User: The target is the DUF6705 domain-containing protein from Sinomicrobium sp. N-1-3-6.

Target sequence: MRSVKTIWKKSGVFVVLAMCSGLVHAQTPPQPGDNILDPESDKFIGEWRWVNGQDTLEISLKKGNIADPFGVGYRLDVLIGFHRYKKGNTVIESSYANISTDAADKKWTLLGGSDNDDAMVFSGRLKDISKNKSGNLRMVLNADRTQLTWELSNSEGVRIGEYDWGFTLPKQLTLHKVD

Starting binder: MKKYFRILLELLMAYFFLIDDDSDDVETFSSPDFDFFNATANSKEDIKKLHDKLMAELAEEAQ

Here is the predicted structure of the unmutated complex.
């Protein structure tokens, strides 16, 4: 039952995420003026908080609509977000000063959307401000939409040179809806 | 949802989360919906080329 074929090297790991979802149906590519919507992401909007003793992680997620950076002229619905991490009375890191900015301002520290396979899953990236690195963020919304189960992991790919595999933020926790 | 939504979002996230254009780290991309789309990138220019390739392949498939 156990299949063990994971090969990790600091400078040579390629990971391919392959999911066959059946026959590819013809779709026109995004056109100038298109606005590609993701209404399934709306359920993640709001304020969410984790408390463990005196430690606190807060995130704020809101809807963004961002112009493609590739020159086609389409727009894409996204979720943008901000985070604040505290230990006791000390703010360890925060992007909350920018919470009122728009997606185009690029002051957000979370960016993502709904997962293709499960609309109750947020899948995106988070910027670890203190370490100046990003990670893959997965959050699973529970059935009554009061909790997000958070998993932060290193992005897949080839690492050249030294790489700090750690995160300032906790890798696994559960946030509760504030709003 | 358009089947290409997720891969567009992945390319967009990679584009905006690159710390600089000459990163030594290489990101990998694949899609369960698009067998032709398996690639690596370590710069914003690489990501733009992948996006352009995706657009071209989608246009071919639509005809």
């Amino acid at each position: 039952m156990r299949s063990v074929k994971t090969i990790w090297k600091k400078s040579g790991v390629f990971v391919v995420l392959a999911m066959c979802s059946g026959l590819v149906h013809a779709q026109t590519p995004p056109q100038p003026g298109d606005n590609i919507l993701d209404p399934e992401s709306d359920k993640f909007i709001g304020e969410w908080r984790w408390v463990n003793g005196q430690d606190t992680l807060e995130i704020s997620l809101k809807k963004g609509n961002i112009a493609d950076p590739f020159g086609v002229g389409y727009r894409l619905d996204v979720l943008i977000g901000f985070h604040r991490y505290k230990k006791g009375n000390t703010v360890i890191e925060s992007s909350y000063a920018n919470i009122s900015t728009d997606a185009a301002d690029k002051k957000w520290t979370l960016l993502g959307g709904s997962d293709n396979d499960d609309a109750m899953v947020f899948s995106g990236r988070l910027k670890d401000i203190s370490k100046n690195k990003s990670g893959n963020l997965r959050m699973v919304l529970n059935a009554d939409r009061t909790q997000l189960t958070w998993e932060l992991s290193n992005s897949e790919g080839v690492r050249i040179g030294e790489y700090d595999w750690g995160f300032t933020l906790p890798k696994q926790l559960t946030l509760h809806k504030v709003d | 949802m358009k089947k290409y939504f997720r891969i567009l979002l992945e390319l967009l996230m990679a584009y905006f989360f690159l710390i600089d254009d000459d990163s030594d780290d290489v990101e990998t991309f694949s899609s369960p919906d698009f067998d032709f789309f398996n690639a690596t990138a370590n710069s914003k220019e690489d990501i733009k080329k992948l996006h352009d390739k995706l657009m071209a392949e989608l246009a071919e498939e639509a005809q």

Model: All structures and binding effects here are computed predictions, not laboratory measurements.

User: Is F16E/F17W/K44D/H51W in the binder expected to enhance or reduce affinity?

Model: Expected to reduce it greatly. No reliable binding arrangement emerges. Binder F16 and F17 originally flank target W108, so a charge and a larger ring may fit poorly there, though no substitution can be singled out.

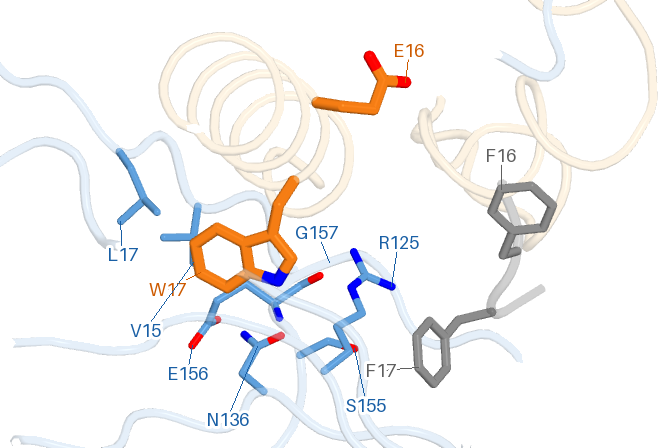
F17W/F16E overlaid on the earlier pose near target R125 and S155, with old side chains gray, new ones orange and target residues blue. Here and below, any dashes link polar atoms that lie close in one sampled model; the discussion ignores those that don't recur across predictions.

User: Would R6Y/L8I/L11I/F17H likely compromise the binder's hold?

Model: Yes, likely. Binder Y6 loses arginine's hydrogen bonds to target S114 and S123, and H17 leaves target W108 and L111. The isoleucines keep their predecessors' partners, which points tentatively to positions 6 and 17.

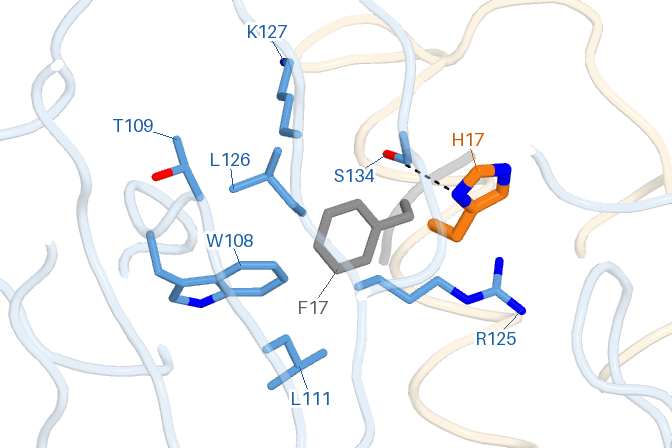
F17H beside target W108, L111, R125 and S134.

User: Any binding benefit from F5Y/R6H/H51W/E61L?

Model: None; it's a predicted liability. Binder Y5 adds hydrogen bonds to target D38 and D77, and W51 reaches target V72. But H6 loses target S123, and the shifted binder gives up contacts with target P29 and P69, perhaps outweighing those gains.

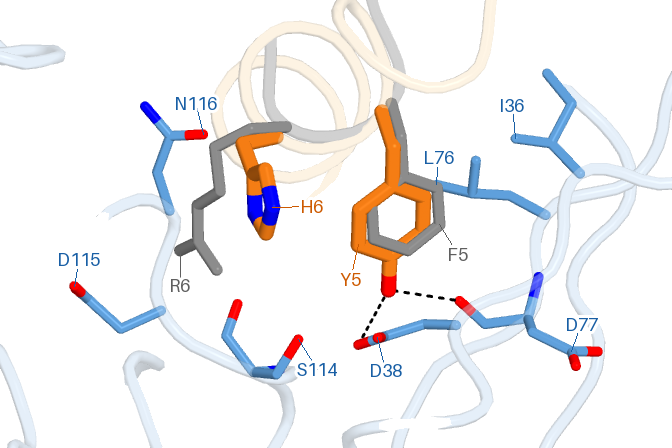
F5Y/R6H near target D38, D77, S114 and N116.

User: Should F5N/L8A/E27Y/H51Y raise or lower affinity?

Model: It should lower it sharply. The complex can't be modelled with confidence. Shrinking binder F5 and L8 plausibly removes hydrophobic cover from target I36, L76 and Y74, while E27Y removes the charge that pairs with target R125.

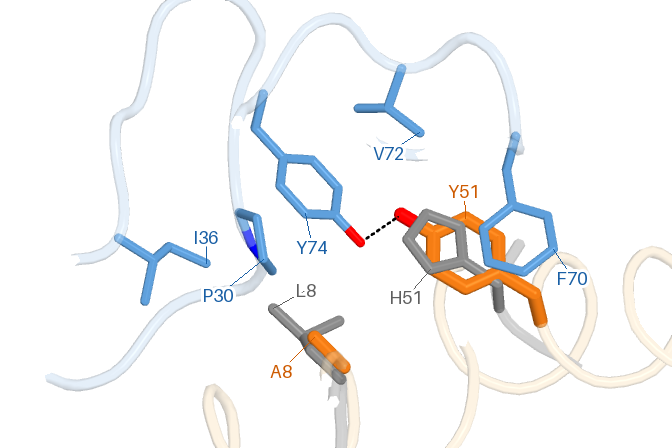
H51Y/L8A near target P30, F70 and Y74.

User: Would M1W/K2F/N38T/I47F loosen the hold?

Model: Yes, probably. Binder F47 meets target F70 just as isoleucine does, W1 only grazes the target, and F2 trades target Q27 for N116. The neighboring K3 and Y4 lose hydrogen bonds to target Q27 and T28, so bulky rings may unsettle the binder's N-terminus.

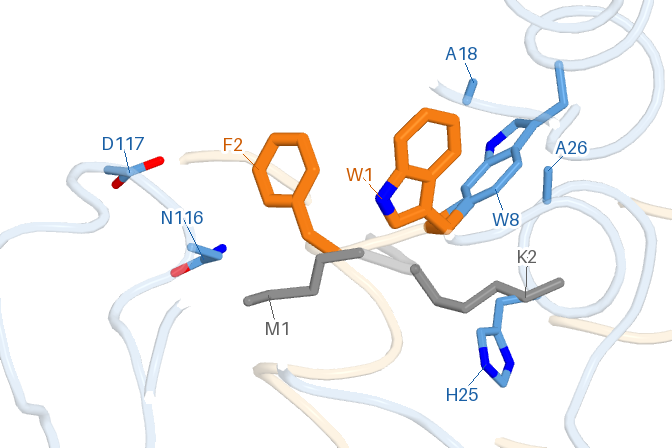
M1W/K2F near target A26 and N116, with the old binder overlaid on the new pose.

User: Does Y4E/L11M/E27Y/E61K bring any benefit?

Model: No predicted benefit, no harm. Binder E4 loses tyrosine's packing against target P29 and P30, while Y27 rests against target R125 in place of a salt bridge. New contacts from binder M1 and K3 may compensate. The starting binder remains the best design so far.

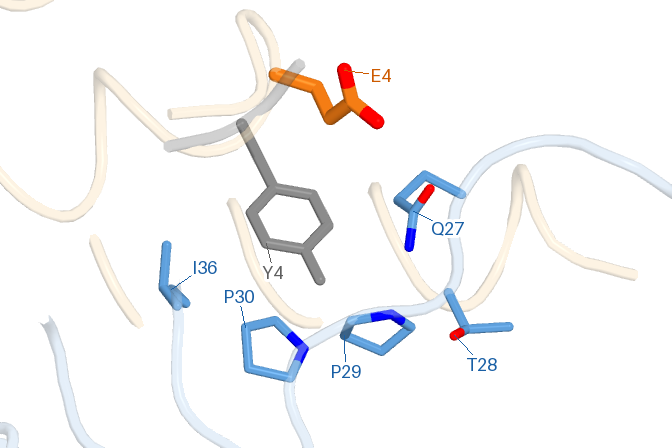
Y4E beside target Q27, T28, P29 and P30.

User: Is Y4F/F5W/A14M/F17K expected to strengthen or weaken binding?

Model: Expected to weaken it greatly. Binder K17 abandons target W108 and L111 and puts a positive charge near target R125, a likely repulsion. F4 also loses tyrosine's hydrogen bond to target T28, although W5 keeps phenylalanine's partners.

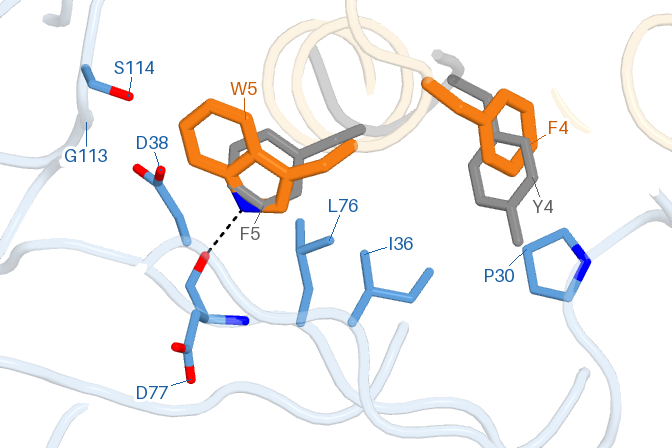
F5W/Y4F near target P30, I36, D38 and L76.

User: Would R6V/F17Y/V26I/E61A likely compromise the hold?

Model: Yes, likely. Binder V6 still touches target N116, but its side chain can't hydrogen-bond. Y17 keeps target W108 while losing L111 and L126, and I26 loses the backbone pairing with target V158. Any of these could contribute.

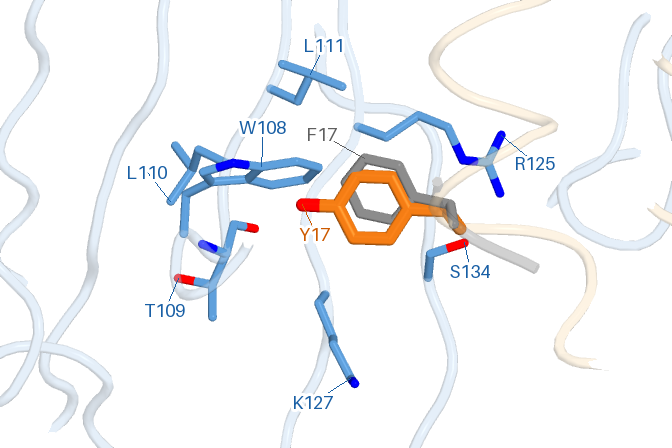
F17Y among target W108, L111, R125 and K127.

User: Is anything gained from M13Q/I19V/D25Y/F34E?

Model: No, it's a predicted liability. Binder Y25 gains a hydrogen bond to the backbone of target E156, but V19 withdraws from target N132 and the binder shifts. Q13 keeps methionine's partners, though its polar amide may suit target L111 less well.

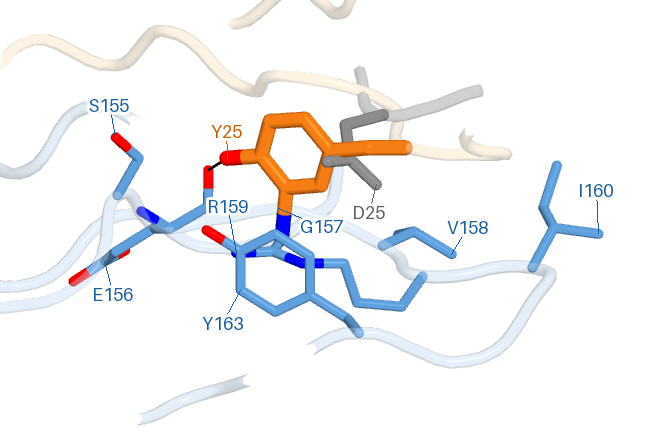
D25Y beside target E156, G157 and R159.

User: Should F5R/R6E/F17S/D25E enhance or reduce affinity?

Model: Neither, in the predictions. Binder R5 forms a salt bridge with target D38 and hydrogen bonds to target S114 and N116. S17 swaps aromatic packing for hydrogen bonds to target R125 and S134. E6, however, sits near the like charge of target D115, possibly offsetting the gains.

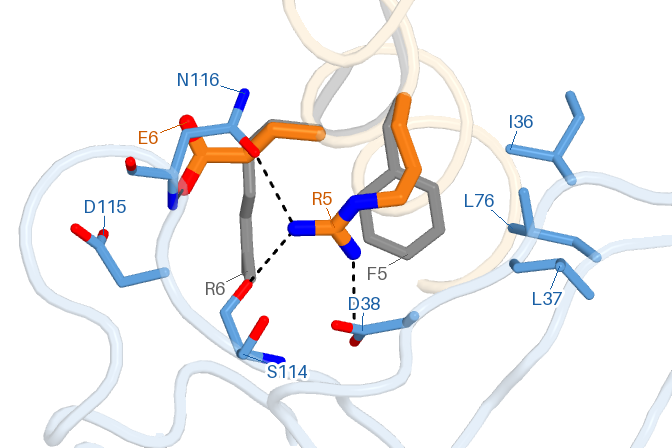
F5R/R6E near target D38, S114, D115 and N116.

User: Would L8I/Y15E/F16M/L58N weaken the hold?

Model: Yes, probably. Binder E15 and N58 keep their partners, but place polar groups against nonpolar target rings: P69 and F70 for E15, P29 for N58. That mismatch may be the cost. M16 also trades target P69 for L111, while I8 adds target P30.

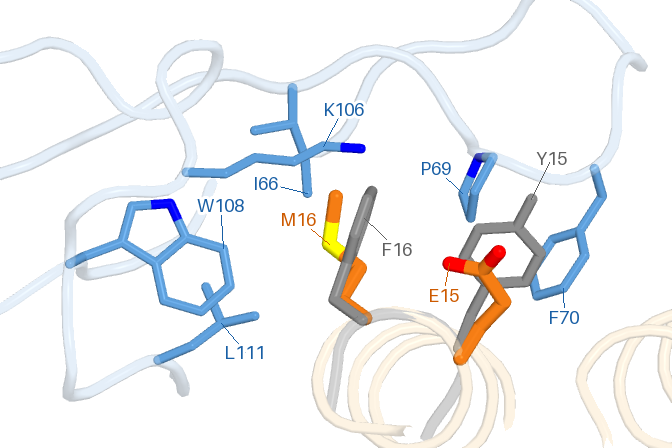
F16M/Y15E near target I66, P69, F70 and W108.

User: Any benefit from K2Q/K3I/I19F/V26L?

Model: Neither benefit nor harm is predicted. Binder positions 2 and 3 largely release target Q27, F19 finds no stable partner, and L26 touches target V158 without the backbone hydrogen bond. These loop contacts appear dispensable, and the starting binder is still the best design so far.

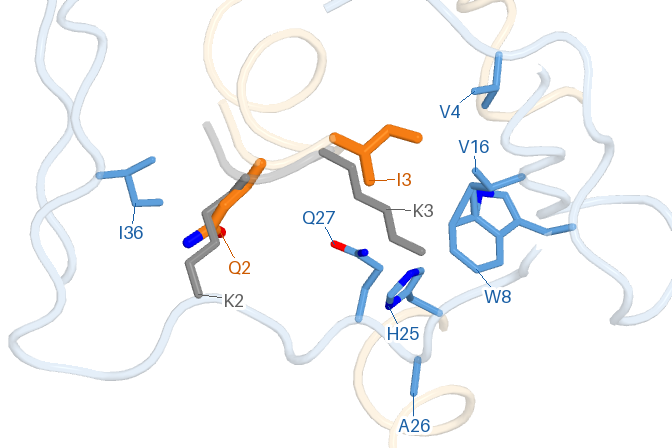
K3I/K2Q near target A26 and Q27.

User: Is R6Y/P32K/K48I/E61F expected to enhance or reduce affinity?

Model: Expected to reduce it greatly. Binder Y6 again loses the hydrogen bonds to target S114 and S123, and the N-terminal end slips from target Q27, T28 and P29. I48 still meets target F70, while K32 and F61 make no lasting contact. The contacts don't fully explain so large a drop.

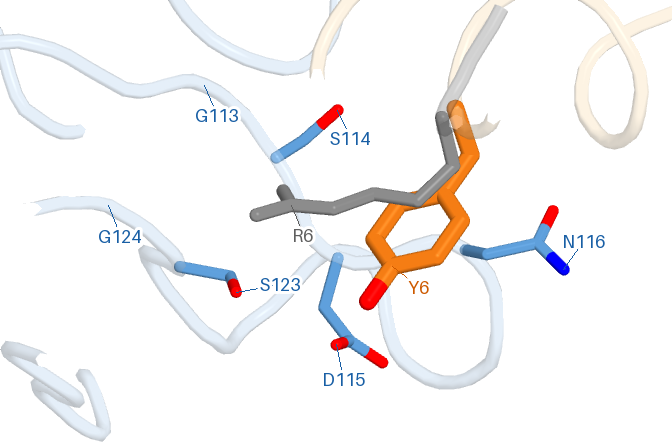
R6Y beside target S114, N116 and S123.

User: Would F5R/F16L/D22G/P32K likely compromise the hold?

Model: Unlikely; the hold would probably tighten, and this becomes the best design so far. Binder R5 keeps touching target I36 while forming a salt bridge with target D38 and hydrogen bonds to S114 and N116. Unlike in round 10, binder R6 is retained beside it.

Binder K32 now pairs with target D117, L16 keeps only W108 among phenylalanine's target partners, and G22 stays off the interface. Matching the target's aspartates with positive charges plausibly helps, though no substitution is tested alone.

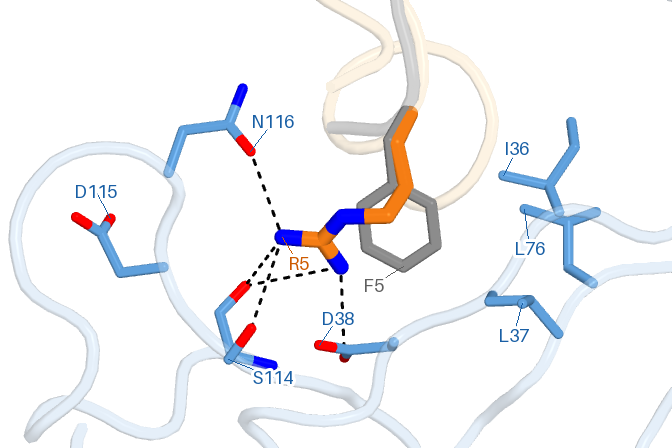
F5R among target I36, D38, S114 and N116.

User: Any binding benefit from adding I7D/M13V/F17T/E27V to that design?

Model: Yes, a predicted benefit, so these substitutions are kept too. Binder T17 retains phenylalanine's packing against target W108, L111 and R125, hydrogen-bonds to R125, and reaches target S134 through its backbone. Threonine's methyl and hydroxyl may suit this partly greasy, partly polar site.

Binder V13 keeps methionine's partners, D7 makes no stable contact, and V27 gives up the salt bridge to target R125, which binder D25 supplies in this design. Binder R6 also gains a salt bridge with target D115. The credit can't be divided among the substitutions.

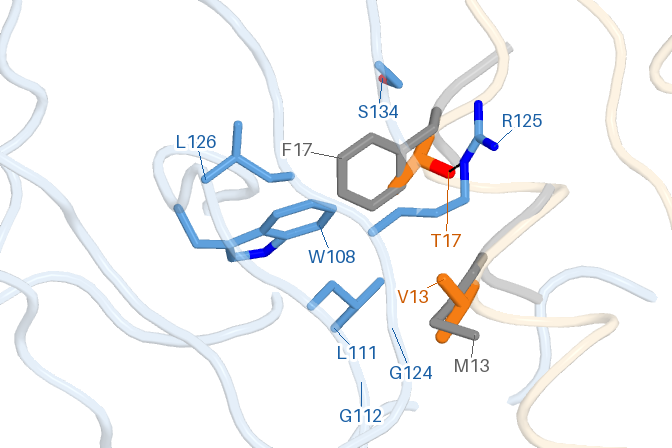
F17T/M13V near target W108, L111, R125 and S134.

User: Which design comes out best overall?

Model: The predictions favor the one from round 15, carrying F5R/I7D/M13V/F16L/F17T/D22G/E27V/P32K, with a confidently modelled interface.

Its sequence: MKKYRRDLLELLVAYLTLIDDGSDDVVTFSSKDFDFFNATANSKEDIKKLHDKLMAELAEEAQ

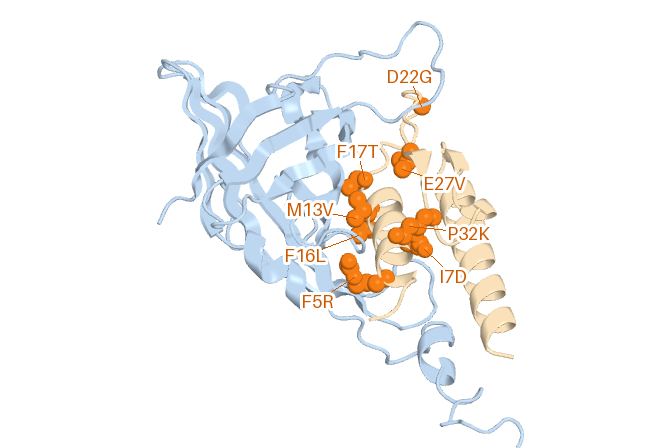
The whole final complex, with the target pale blue, the binder pale orange and side chains differing from the start as orange spheres.

User: What does this target want from a binder?

Model: The predictions favor a first helix with a hydrophobic face: binder L8, L9, L11, L12, V13, Y15 and L16 cover the target surface around I66, P69, F70, Y74, L76, W108 and L111. From the second helix, binder I47, K48 and H51 rest on target F70, while M55 and L58 cover target P29.

Beside that core, they favor positive side chains at binder positions 5, 6 and 32, facing target D38, D115 and D117. Near target R125, they favor a small hydroxyl-bearing residue at binder position 17 and an acid at 25.

They disfavor lysine or a replacement ring at binder position 17, uncharged residues at 6, larger rings at 51, and polar replacements in the hydrophobic contacts. Because substitutions always come in groups, each of these preferences is an inference.